# Mutating a minibinder against a Bacillaceae hydrolase

The target is a hydrolase from Bacillaceae.

Target sequence: MEKQVYTVSVAKREINANESNSPFEFRVVATEEEIDILREMFHLLDSHTFDTFVRAHVPFLQYHEDRENDQYDRQMIHIYGYIEQIGDERTREHIHSMNLSGG

Starting binder sequence: SELEELIRETEEILERLKNPEFGDPMEYLRERFGEPFDALGGETPEEAIRMFRVYLAWLRRMLRQKEERERRRAN

Predicted structure:
Amino acid sequence: MEKQVYTVSVAKREINANESNSPFEFRVVATEEEIDILREMFHLLDSHTFDTFVRAHVPFLQYHEDRENDQYDRQMIHIYGYIEQIGDERTREHIHSMNLSGG
Amino acid sequence: SELEELIRETEEILERLKNPEFGDPMEYLRERFGEPFDALGGETPEEAIRMFRVYLAWLRRMLRQKEERERRRAN
């Protein structure tokens, strides 16, 4: 599977195959399959079915024990974590330094 | 570990959803998980597959983080 360069805007929930156009964009080097997963992560932020499922089946709550975080905030932590996983060195350092992925 | 078991289970679910020989995928999900897959939303098998792919990515990341924390403490 071939990797390509994409630019990701979390604020806009957009993924583009061009250079960064805003200060909050992240550069990732990913396969089309990995980008499809990230795109679906954005889509699922609005999904009642996914929200209901993860509230009952994700051990994530057991690791954090933070009842003030809503499911949206937890999904954002995973989105940044995934971007860090597929991101270039600058993106990984940026997300890590700001503690955006919870880890 | 619990995460490893969930990952294996989720991989098995995805295989079943992609293979029509196992019958109606949405009926399978309703029987196994109940309410989240109620017919109210009109979910498609393709949407369910994408949802479980995301869930699997979450689980794999959580496992990596747990293992990394354990290595730091053993150091």

None of these binders has been made or tested, so every structure and binding effect here is a prediction.

## 1. Tyr55Trp+Arg72Trp

In the binder's third helix, Tyr55 lies against target Phe53 and Val58 and hydrogen-bonds to the backbone of target His57. Binder Arg72 has no lasting contact with the target. Does Tyr55Trp+Arg72Trp raise predicted binding?

It doesn't; it lowers it sharply. Trp55 touches target Phe53, Val54 and Val58 but lacks the hydrogen bond, and Trp72 finds no partner. Losing the tyrosine hydroxyl may be the cost, though the mutations cannot be judged separately.

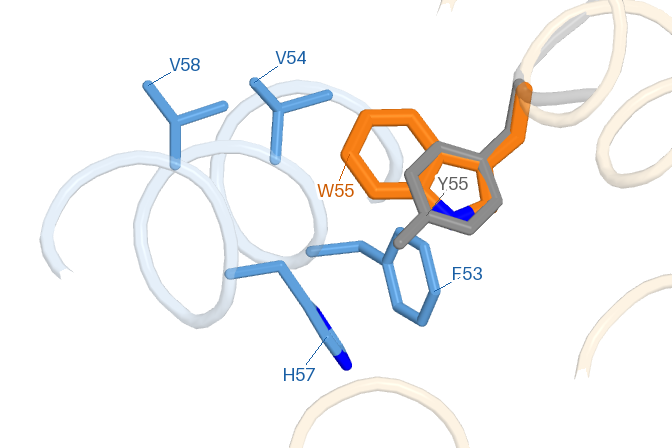
Tyr55Trp beside target Phe53, Val54, His57 and Val58, with the old side chain gray, the new one orange and the target's residues blue. In every panel, a dashed line is a polar contact in that particular model; the text follows the consensus of the predictions, so the two can differ.

## 2. Arg53Gln

Binder Arg53, also in the third helix, forms a salt bridge with target Glu33. Is Arg53Gln likely to improve binding or spoil it?

It is predicted to spoil it badly. Gln53 hydrogen-bonds to Glu33 and rests against target Ile37. A neutral hydrogen bond seems a poor substitute for arginine's charged pairing.

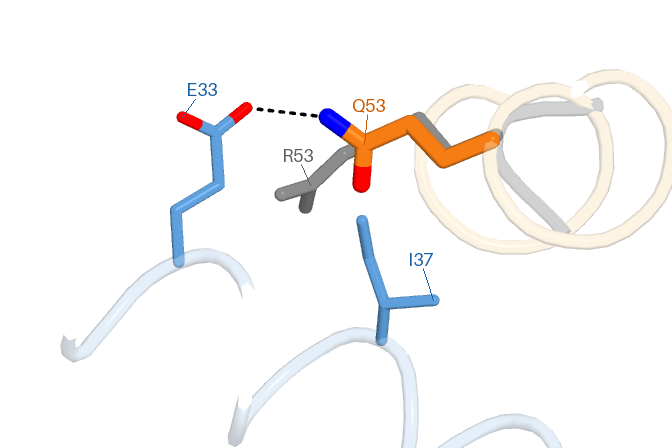
Arg53Gln with target Glu33 and Ile37.

## 3. Arg50Gln+Lys66Leu

On the same binder helix, Arg50 lies along target Glu40 and forms a salt bridge with it, while Lys66 makes no consistent contact. What would you expect from Arg50Gln+Lys66Leu?

Expect much weaker binding. Gln50 still touches Glu40, but the salt bridge is gone, and Leu66 stays out of the interface. The lost charge pair is the likelier cause, although this design does not isolate it.

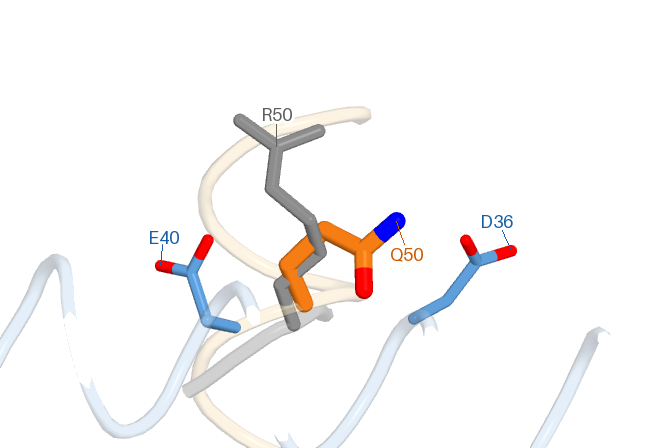
Arg50Gln with target Asp36 and Glu40.

## 4. Val54Ala

The binder's Val54, in the third helix, nestles among target Glu40, Met41, Leu44 and Phe50. Does Val54Ala strengthen binding?

No, predicted binding falls steeply, and the binder cannot be placed reliably on the target. Alanine lacks valine's branching methyl groups, so it probably leaves a gap in this largely hydrophobic pocket.

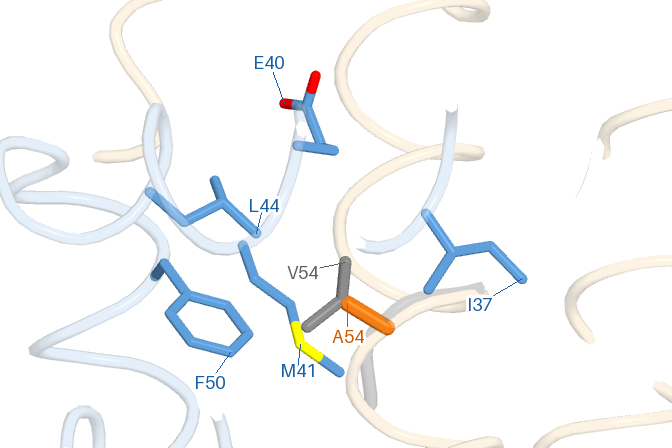
Val54Ala, laid onto the earlier design's pose, with target Ile37, Glu40, Met41, Leu44 and Phe50.

## 5. Leu40Thr+Ala57Val

Binder Leu40 sits in a loop with no regular target partner. Binder Ala57, in the third helix, only grazes target Ile37, Met41 and Tyr82. Should Leu40Thr+Ala57Val help binding or hurt it?

It is predicted to help, and this replaces the starting binder as the best design so far. Val57 presses against Ile37, Met41 and Tyr82, while Thr40 just brushes target Glu40, His43 and Leu44. The binder also shifts, bringing its Leu3 to target Gln62, its Leu6 to target Val58 and its Arg53 to target Ile37. Some contacts lapse, including that of binder Met51 with target Leu44.

Valine plausibly fills hydrophobic space that alanine leaves empty, but the loop mutation may contribute too. Both are carried forward.

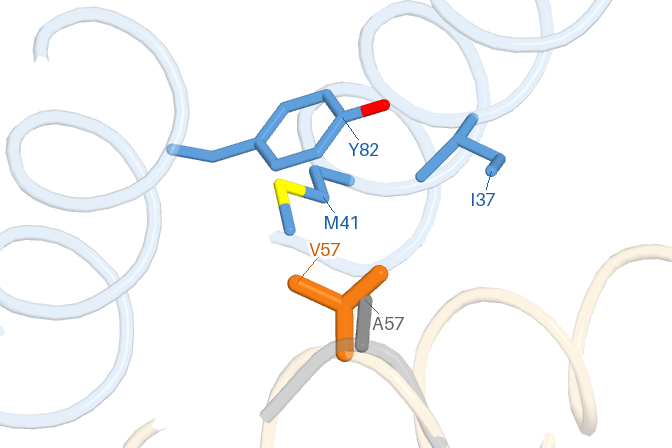
Ala57Val with target Ile37, Met41 and Tyr82.

## 6. Arg61Leu

In the best design so far, Arg61 of the third helix leans on target His78. What would you expect if Arg61Leu were applied?

Expect roughly unchanged binding. Leu61 touches target His78, Gly81 and Tyr82, but other contacts go, including binder Val57 with target Met41 and binder Met62 with His78. The gains and losses may cancel, and a positive charge appears dispensable here. The mutation is not kept.

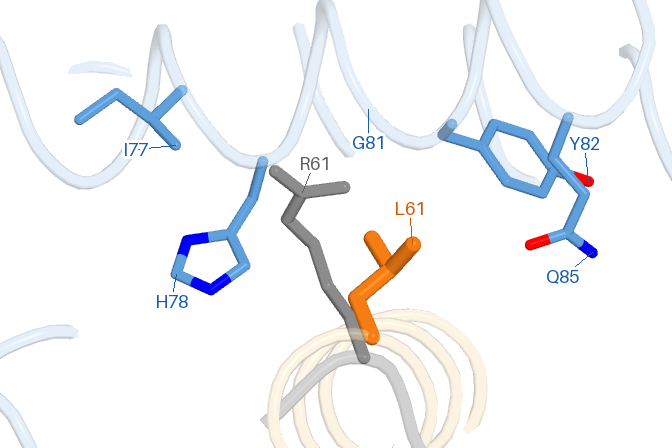
Arg61Leu with target Ile77, His78, Gly81, Tyr82 and Gln85.

## 7. Val54Ala

With Val57 now a helical turn away, binder Val54 still sits among target Glu40, Met41, Leu44 and Phe50. Does Val54Ala raise binding in this setting?

It doesn't; predicted binding is again far weaker, with no trustworthy bound arrangement. The added valine nearby apparently cannot make up for an underfilled pocket.

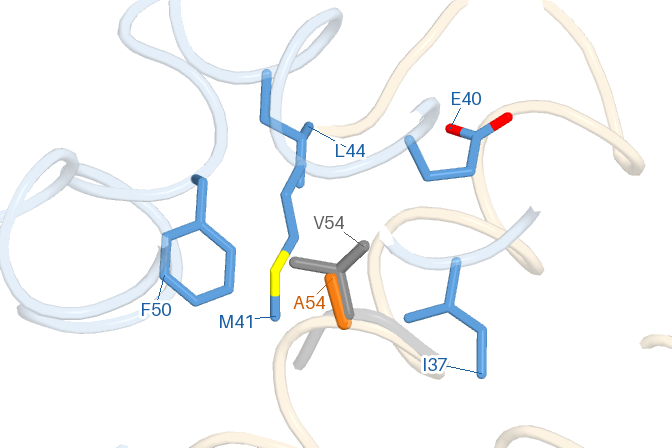
Val54Ala with target Ile37, Glu40, Met41, Leu44 and Phe50.

## 8. Leu59Met

Binder Leu59, in the third helix, makes only glancing contact with target Val58. Would Leu59Met tend to improve binding or spoil it?

The prediction is that it spoils it severely, leaving the binder's position uncertain. So faint a contact does not explain the loss. Leucine's branched shape may support the binder's own fold in a way that flexible methionine does not.

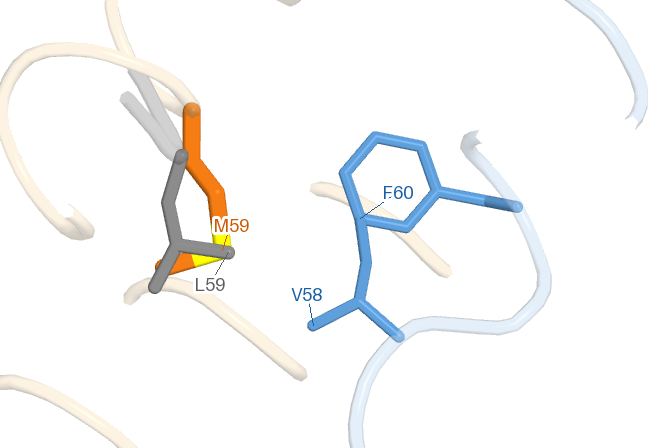
Leu59Met with target Val58 and Phe60.

## 9. Trp58Phe

Binder Trp58 reaches from the third helix to the target's Phe50, Val54, Gln75 and His78. What would you expect of Trp58Phe?

Expect weaker binding. Phe58 keeps Phe50 and His78 and picks up target Met41, but no longer meets target Val54 or Gln75. A single ring is probably too small to span the surface that tryptophan covers.

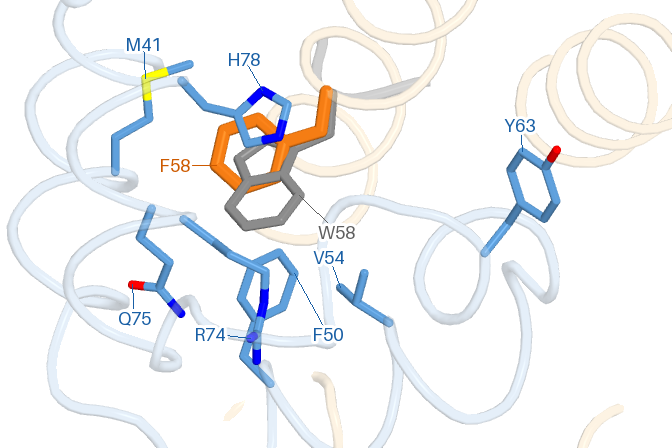
Trp58Phe with target Met41, Phe50, Val54, Tyr63, Arg74, Gln75 and His78.

## 10. Arg53His

Binder Arg53 now lies against target Ile37 as well as its salt-bridge partner, target Glu33. Does Arg53His increase binding?

No, it greatly reduces predicted binding. His53 keeps the contact with Ile37 but loses Glu33. Histidine is shorter than arginine and mostly uncharged at neutral pH, so, as with glutamine, touching Ile37 seems insufficient without the salt bridge.

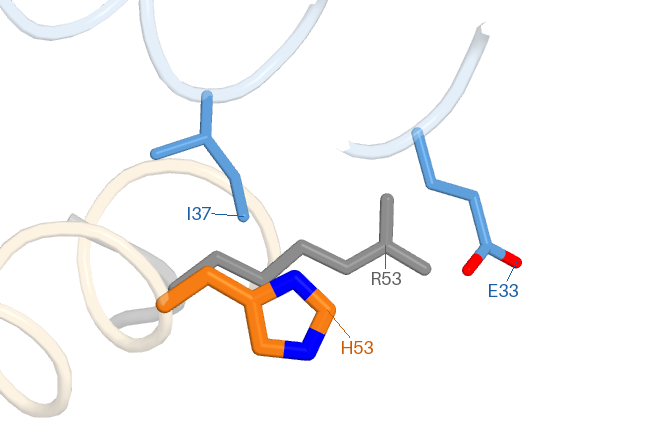
Arg53His with target Glu33 and Ile37.

## 11. Phe33Arg

Phe33, in the binder's second helix, rests against the rings of target Phe53 and His57. Would Phe33Arg tend to improve binding or impair it?

It is predicted to impair it drastically. Arg33 forms no stable contact with the target. This aromatic patch probably suits another ring better than a flexible, charged side chain that favors water.

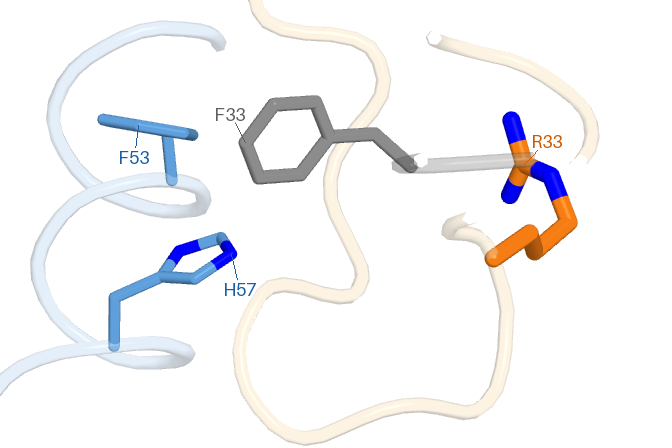
Phe33Arg with target Phe53 and His57.

## 12. Arg61Glu

Binder Arg61 touches target His78, and Arg61Glu reverses its charge. What would you expect to happen?

Expect a large loss of binding. No dependable bound structure emerges, so there are no new contacts to interpret. Since leucine is tolerated here, losing the positive charge is unlikely to be the cause. More plausibly, a carboxylate is costly to bury where leucine or arginine's hydrocarbon stem can sit.

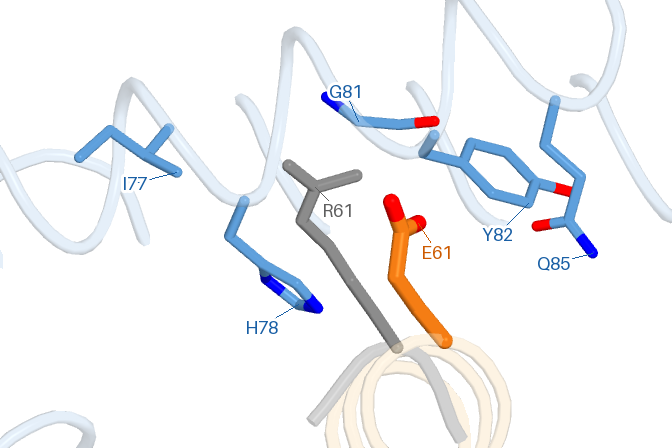
Arg61Glu with target Ile77, His78, Gly81, Tyr82 and Gln85.

## 13. Leu3Asn

Leu3, near the start of the binder's first helix, contacts target Gln62. Does Leu3Asn raise predicted binding?

It doesn't; it lowers it. Asn3 touches target Phe60 instead, while binder Glu2, Leu6 and Tyr55 lose hold of target Pro59, Val58 and Phe50, respectively. Asparagine is polar and a poorer helix former than leucine, which may loosen this edge of the interface.

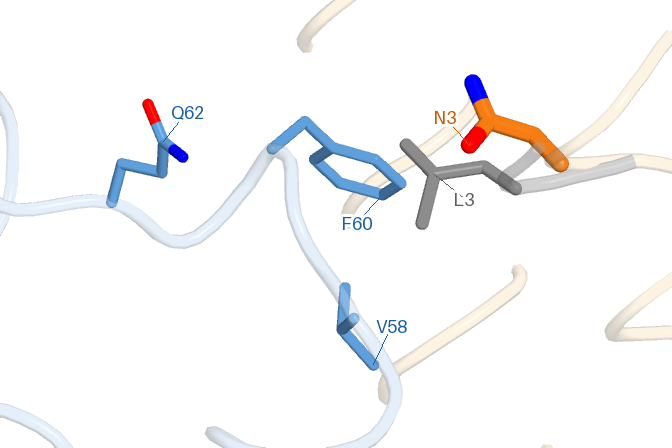
Leu3Asn with target Val58, Phe60 and Gln62.

## 14. Phe52Lys

Binder Phe52, in the third helix, sits against target Phe53. Would Phe52Lys improve binding or harm it?

It is predicted to harm it greatly. Lys52 hydrogen-bonds to target His57, and the binder shifts. Its Val54 and Trp58 now meet target Phe53, while its first helix loses contacts with target Val58, Pro59 and Gln62. The hydrogen bond apparently cannot replace the aromatic contact that helps seat the binder.

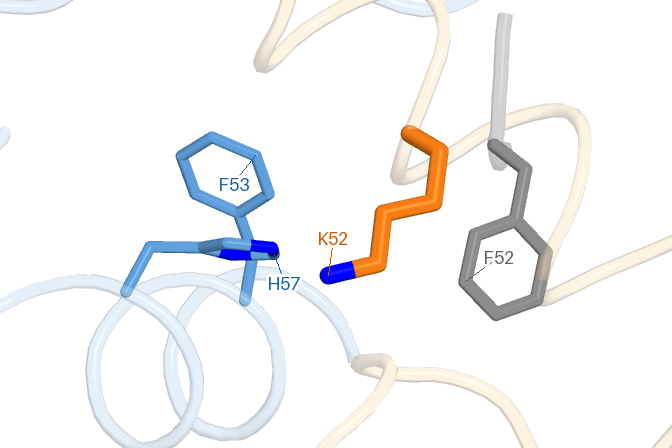
Phe52Lys with target Phe53 and His57.

## 15. Arg53Glu+Arg61Leu

Binder Arg53 pairs with target Glu33 and touches target Ile37, while binder Arg61 rests on target His78. What would you expect from Arg53Glu+Arg61Leu?

Expect weaker binding. Glu53 puts a negative charge near Glu33, and the salt bridge from binder Arg50 to target Glu40 also disappears. Leu61 again touches target His78, Gly81 and Tyr82.

Because Arg61Leu alone changes little, the charge reversal is the likely cause. The contacts do not explain why this design suffers less than those with glutamine or histidine at position 53.

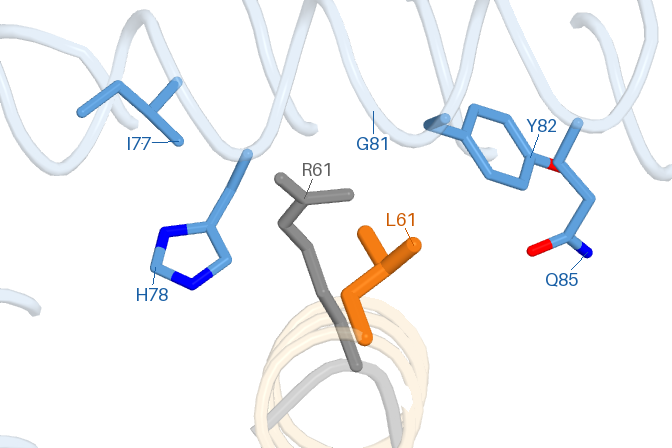
Arg61Leu with target Ile77, His78, Gly81, Tyr82 and Gln85.

## 16. Met62Tyr

In the best design so far, Met62 of the third helix touches target Tyr63 and His78. Does Met62Tyr raise predicted binding?

It does, and the mutation is kept. Tyr62 lies against target Leu61 and His78 and hydrogen-bonds to the histidine. Elsewhere, binder Leu3 trades target Gln62 for Phe60, and binder Glu2 leaves target Pro59. Tyrosine probably suits this mixed surface because it offers both a broad ring and a polar hydroxyl.

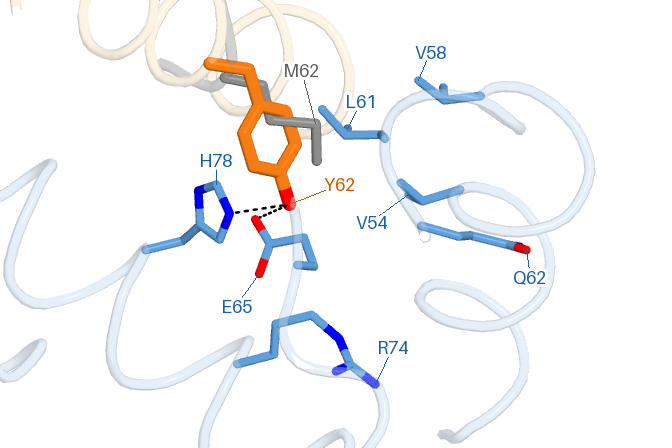
Met62Tyr with target Val54, Val58, Leu61, Gln62, Glu65, Arg74 and His78.

## What this target wants from a binder

The best design overall carries Leu40Thr+Ala57Val+Met62Tyr. It is predicted to bind better than the starting binder, and its interface is modelled with confidence.

Final binder sequence: SELEELIRETEEILERLKNPEFGDPMEYLRERFGEPFDATGGETPEEAIRMFRVYLVWLRRYLRQKEERERRRAN

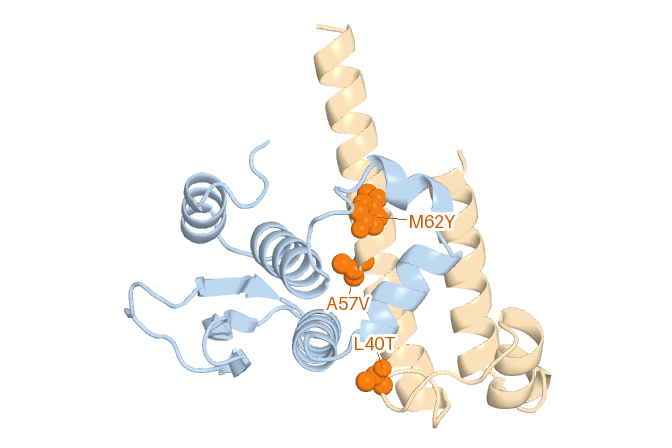
The whole final complex, with the target pale blue, the binder pale orange and the side chains that differ from the start as orange spheres.

The predictions favor a binder whose third helix closely fills the target's hydrophobic surface. That means valine rather than alanine at binder position 54, against target Met41, Leu44 and Phe50, and tryptophan rather than phenylalanine at 58. Tyrosine at 62 adds a hydrogen bond to target His78. Binder Val57, against target Ile37, Met41 and Tyr82, is favored together with Thr40, though their separate contributions are unknown.

Around target Phe53 and His57, the predictions favor the binder's aromatic Phe33 and Phe52, and probably Tyr55. At the target's acidic Glu33 they favor binder Arg53, and at Glu40 probably binder Arg50. Leucine is preferred over asparagine at binder position 3 and over methionine at 59, while position 61 accepts arginine or leucine.

The predictions argue against shrinking the central hydrophobic side chains, replacing aromatic rings with charged groups, giving up the salt bridges, or placing glutamate at binder position 53 or 61.